Q: The target is a DUF4468 domain-containing protein, with this sequence: MKKVLFMLAAWLIYLSANAQFKLTINGFVDENDIEKDYVVYNFEGETQESLYTKVLKFINTSYKSPKDVINEVKPEMITISGFQESCISIGKVKKVLGQSMSMTGGYDLQYNISIRFKDGKIRIDAPSFECTGKSGTKTSRLVLQGSNGGFGTEVRTGLFKKSGEPSRENAIKMLEDFFNEFCKAIETSIKDDSNNEW

The starting binder is: MKKYFSYSLTHPNPVDYIEEVLDYFANSDDPEKRKFAKDFVEAREKGGFKSYEEFFEEMAPDFFNFLDEYVDDDE

Predicted complex (target, then binder):
């Protein structure tokens, strides 16, 4: 009895503590369940409407022009279309024929996030994103899987190799950190608003 | 304003290095390396660039991306 109860409590703590996204060659997935392209945060005792209002308040205080970046299906869903200038960078060194070549580059981040609300929980769907920069006269993109045919007007740099193995690990981490920090900020905002006594 | 891309190379003469790599690719058993070498030269010829240096400044990210995808670090 005592050992079984302790093990169940530890299991419940683990499940509630680690809702995070991981980036793969197929896009963002739940780090703890790679079959899911969303994460869920639980807020026992909260209603759908209360969670919606708290997240909307967070968005209104976090973006300078919130009306320009959100779409609402009140009280069920908020979709955010955001932009962050110079947000993602790459840097890599390659050694070929006894010489090293290094390349660094920067990208602006355009993204979409959907947040869904139910009594006692929110769901954040896997973000979609576009990383765009310039290289000389060309548009440069940082994509999940790159291509070798870029002698046109666009350069497509891959985050992952064809195998699914990471290729631009620092940029992958920057993307993961950006969206997971966003998720954490939403969670914290809901918890802090619920505990605010003034 | 900050550049979006920059590169550096340990070889003292970038043009000589690029030609050495392209020659290595052109003689490779790998058809992807041979195709890249051919396509790179053709792109230079079609682009109307005044020098190989000007062409390479435009194409450095494409060149690096090919090295990264198709060439092992020990090669």

A: All structures and binding effects discussed here come from computer modelling rather than measurement.

Q: How does the candidate with the replacement L9Q, in the binder's strand, compare in affinity with our reference, the starting design?

A: It is predicted to match closely, so the reference stays. Glutamine lies against the target's M101 as leucine does, suggesting that this contact tolerates a polar side chain.

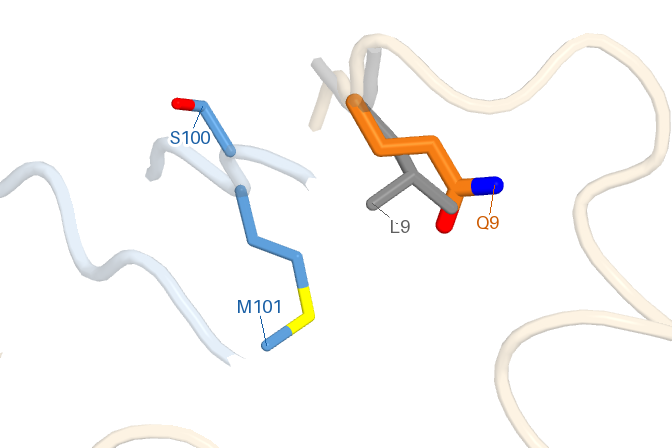
L9Q beside target S100 and M101, with the old side chain gray, the new one orange and target residues blue. The close-ups each come from a single predicted structure, whose polar contacts are dashed; a bond that most other predictions lack is treated as absent in the text.

Q: Does Y17D, in the first helix, improve, impair or maintain binding?

A: It likely impairs it. Tyrosine hydrogen-bonds to the backbone of target V96 and rests against Q99. Aspartate still meets Q99 but loses that bond, probably for lack of reach. The binder's T10 and H11 also lose their bonds to Q99.

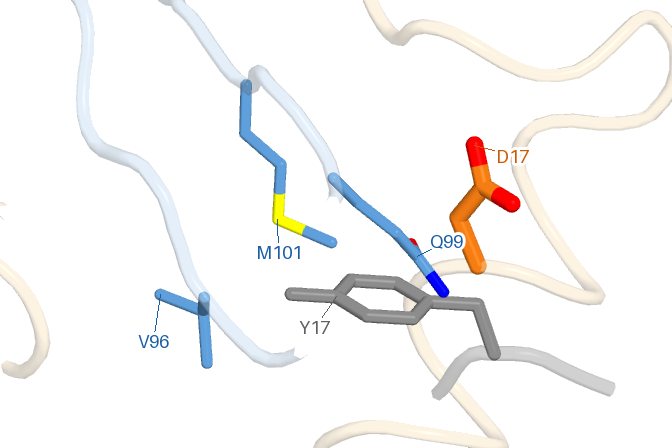
Y17D with target V96, Q99 and M101.

Q: Is V71A, in the binder's tail, an upgrade?

A: No, it's a predicted sideways move. Alanine gives up valine's contact with target V96 but keeps the backbone hydrogen bond to K94, so the side chain seems to contribute little.

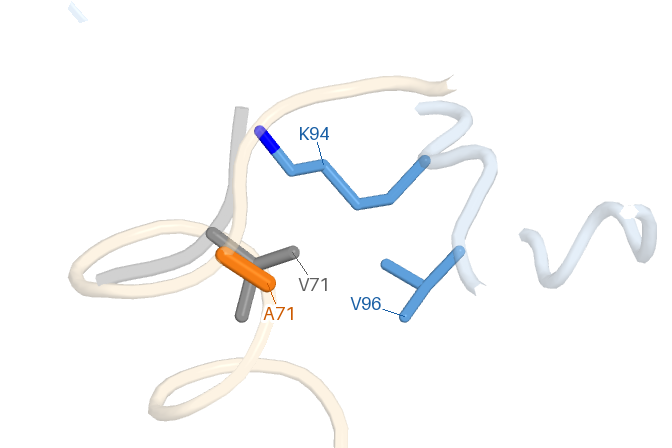
V71A with target K94 and V96.

Q: How does E58N, in the third helix, compare with the reference?

A: Its computed affinity is about the same. Asparagine preserves glutamate's hydrogen bonds to target T137, and trades the packing there for a backbone bond to K138. The negative charge appears dispensable.

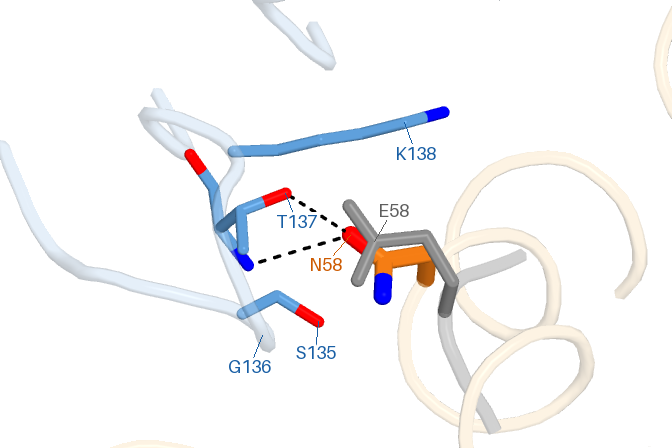
E58N with target S135, T137 and K138.

Q: What do you estimate for D73Q, in the tail?

A: It likely impairs binding. Aspartate forms a salt bridge with target K94, while neutral glutamine only grazes K94 and K95. Losing the charge pair is the probable cause.

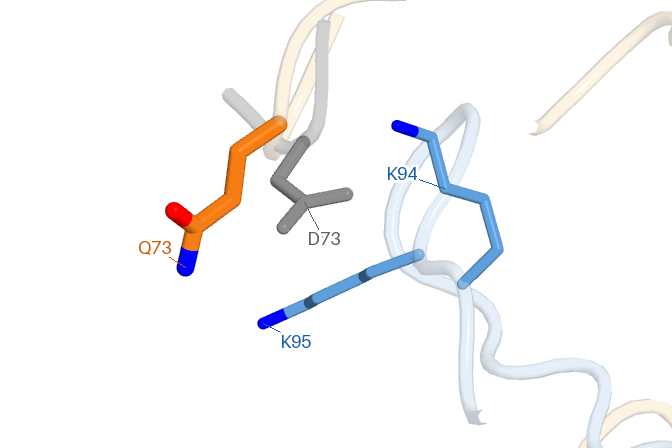
D73Q with target K94 and K95.

Q: Is H11Y, in the loop after the strand, an upgrade together with F66M in the third helix?

A: No, the pair is a predicted downgrade. Tyrosine stays against target Q99 but loses histidine's backbone hydrogen bond to it. Phenylalanine brushes target N148, while methionine finds no lasting partner. Either replacement could be responsible.

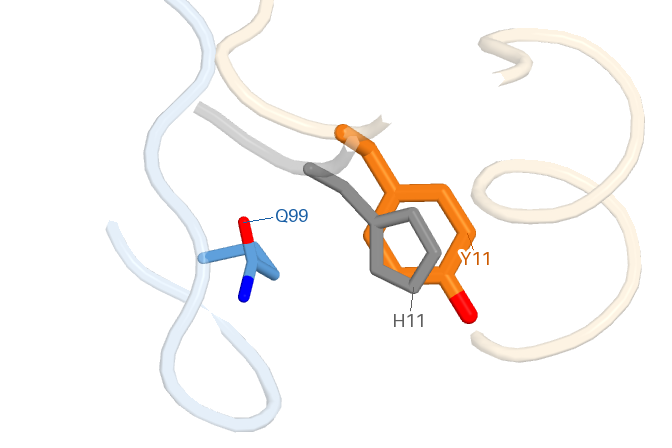
H11Y with target Q99.

Q: How does F66H alone compare with the reference?

A: It falls far short in the prediction. Histidine gains contact with target F151, where phenylalanine merely skims N148, so the contacts don't explain the drop. Phenylalanine may support the binder's own fold.

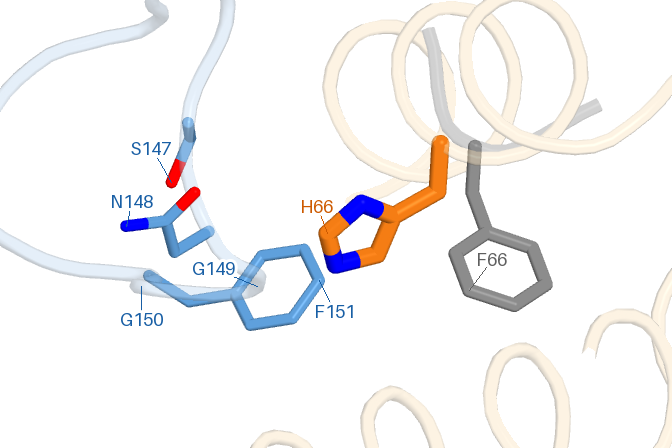
F66H with target N148, G150 and F151.

Q: Would D68Y, in the third helix, help or harm binding?

A: It likely harms it severely. Aspartate makes salt bridges with target K92 and R168 and a hydrogen bond to S167. Tyrosine instead bonds to the backbone of K92 and M103, and the binder shifts, pulling its L67 off target V96. This positively charged site appears to suit a compact acid.

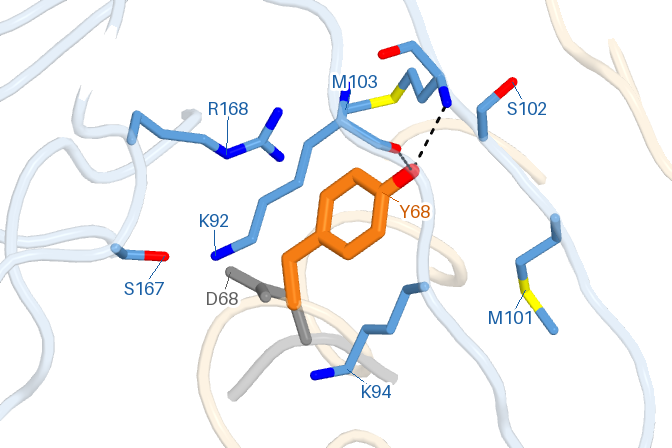
D68Y with target K92, K94, M103, S167 and R168.

Q: Is E69K, next door, an upgrade?

A: No, it's a predicted downgrade. Glutamate has only fleeting contact with target K161 and K162, and lysine has no persistent contact. Exchanging attraction to those lysines for repulsion could explain the loss.

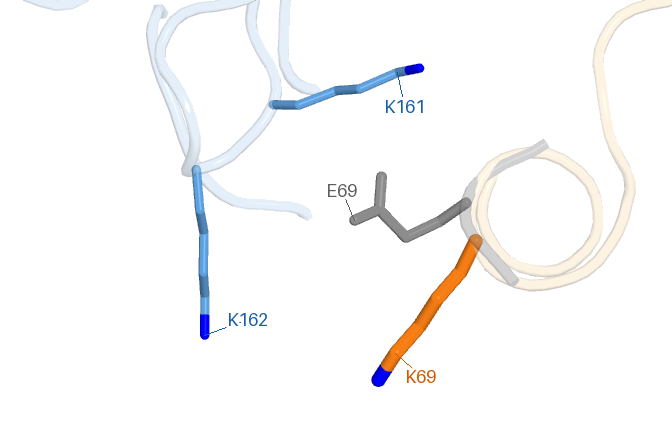
E69K with target K161 and K162.

Q: How does S6T, in the strand, compare?

A: Its modelled affinity falls short of the reference. Threonine keeps serine's hydrogen bonds to target T104, including the backbone pairing, so the contacts leave the cost of the extra methyl group unexplained.

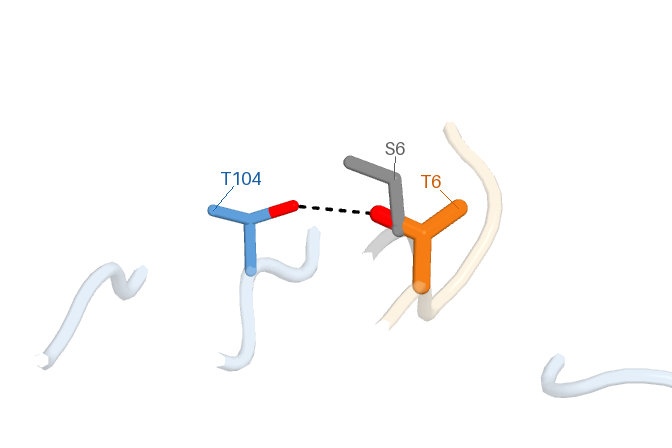
S6T with target T104.

Q: Do H11F and P12K, together in the loop after the strand, improve, impair or maintain binding?

A: They likely impair it. Phenylalanine loses histidine's backbone bond and most of its contact with target Q99, and the binder's T10 loses its bond there too. Lysine gains a backbone bond to Q99 that proline lacks. The rearranged loop may fit less well, though the two effects can't be separated.

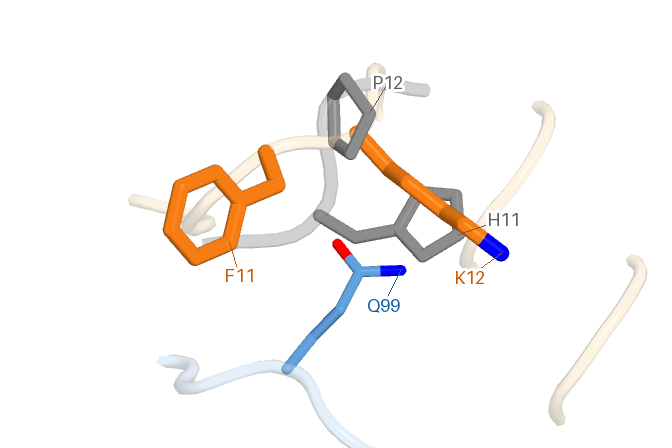
H11F and P12K with target Q99.

Q: Is F40I in the second helix, combined with F56Y in the third, an upgrade?

A: No, a downgrade is predicted. Isoleucine keeps phenylalanine's contact with target F151, but the binder's A43 loses its own. Tyrosine at 56 gives up the contact with target M101. Poorer hydrophobic packing at either site could be the reason.

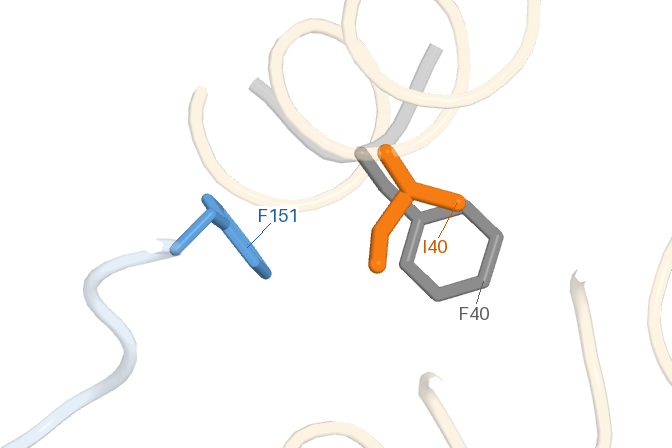
F40I with target F151.

Q: How does L9I in the strand, with P61E in the third helix, compare?

A: It is predicted to outperform the reference and takes its place, with both replacements carried forward. Isoleucine keeps leucine's contact with target M101. Proline rests against target M103 and V155, whereas glutamate stays by V155 and hydrogen-bonds to S135, S140 and T157. Those hydroxyls suit a carboxylate and plausibly explain the gain, but neither replacement is tested alone.

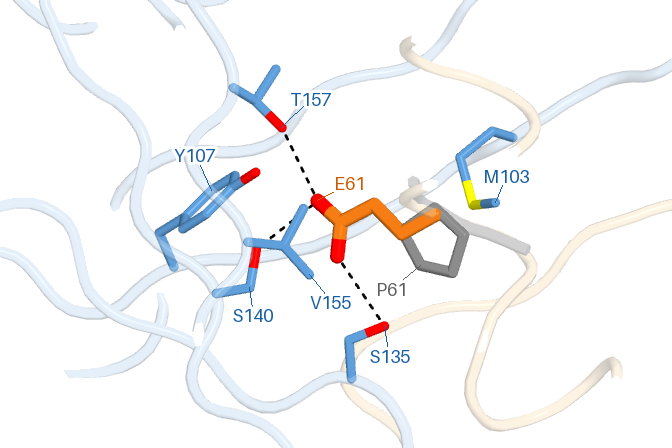
P61E with target M103, S135, S140, V155 and T157.

Q: What do you estimate for F64L, in the third helix of this new reference?

A: It likely impairs binding greatly. The ring spans the target's strands at K92 to K94 and M101 to M103. Leucine reaches only M101 and M103, so being hydrophobic seems insufficient without the ring's breadth.

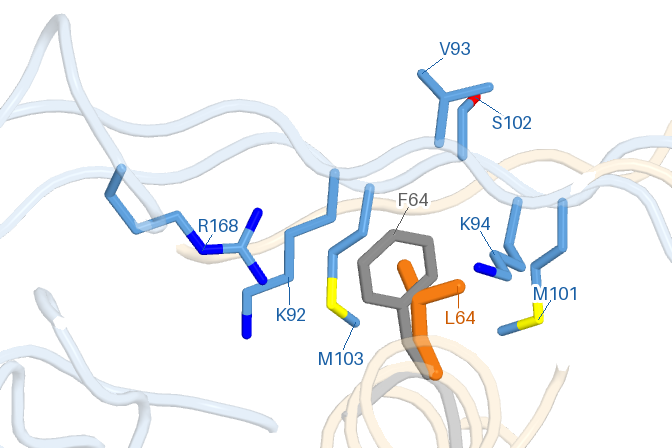
F64L with target K92 to K94 and M101 to M103.

Q: Is F5M, in the strand, an upgrade?

A: Yes, it's a predicted upgrade and becomes the reference. Methionine keeps phenylalanine's contacts with target I90, G105, Y107 and S135, gives up M103 and S140, and gains backbone pairing with K134. The binder's E61 now meets target M103. A slimmer, flexible side chain may let both positions settle better.

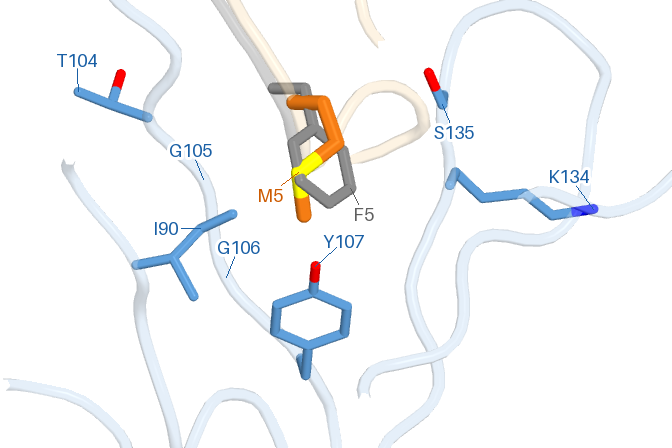
F5M with target I90, G105, Y107, K134 and S135.

Q: How does S8K in the strand, with M59Y in the third helix, compare?

A: The computed affinity is a close match, so neither is kept. Lysine retains the backbone pairing with target S102 but loses serine's side-chain bond. Tyrosine lies against target F151 as methionine does. Both may be tolerated, or their effects may cancel.

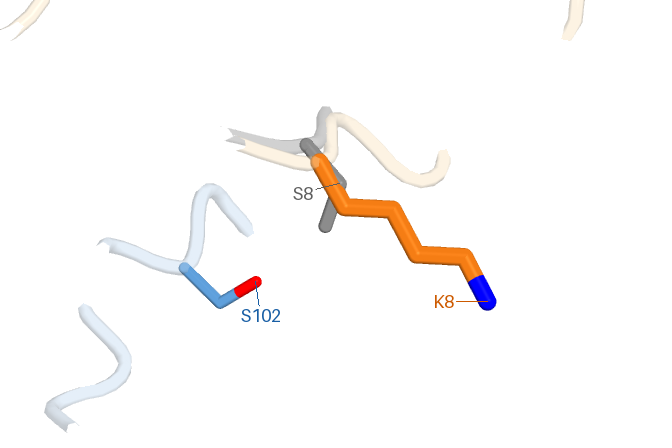
S8K with target S102.

Q: Does T10D, just past the strand, improve, impair or maintain binding?

A: It likely impairs it. Aspartate keeps the backbone pairing with target S100 but loses threonine's side-chain bonds to Q99 and the S100 backbone. The binder's H11 also loses its bond to Q99. The hydroxyl probably matters because it can donate a hydrogen bond, which a carboxylate cannot.

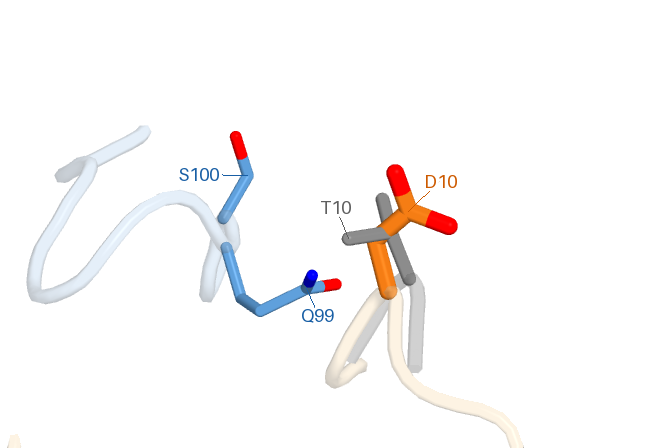
T10D with target Q99 and S100.

Q: Which design is best overall?

A: The one carrying F5M, L9I and P61E, which has a confidently modelled interface and is predicted to bind far better than the start. Its sequence is: MKKYMSYSITHPNPVDYIEEVLDYFANSDDPEKRKFAKDFVEAREKGGFKSYEEFFEEMAEDFFNFLDEYVDDDE

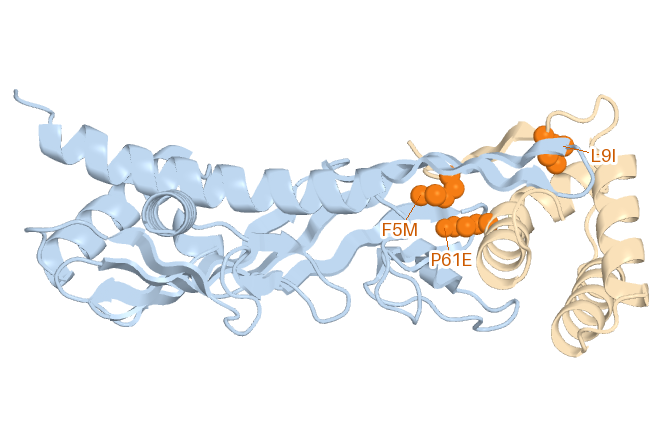
The final complex, target pale blue and binder pale orange, with side chains that differ from the start as orange spheres.

Q: What does this target want from a binder?

A: The predictions favor a strand that pairs with the target's backbone from S100 to T104, with flexible methionine at binder position 5, serine at 6 and threonine at 10. Nearby, they favor keeping the binder's Y17 and H11 against the target's V96 to Q99 stretch.

On the binder's third helix, they favor the broad ring of F64, phenylalanine at 66 and, from a paired replacement, glutamate at 61 among the target's hydroxyls. Acids at binder positions 68, 69 and 73 suit the target's lysines and R168. Binder positions 9, 58 and 71 look more forgiving.

The modelled changes to avoid are shrinking F64, putting histidine at 66, removing or reversing those negative charges, disturbing the bonds around target Q99, and loosening the hydrophobic contacts with target M101 and F151.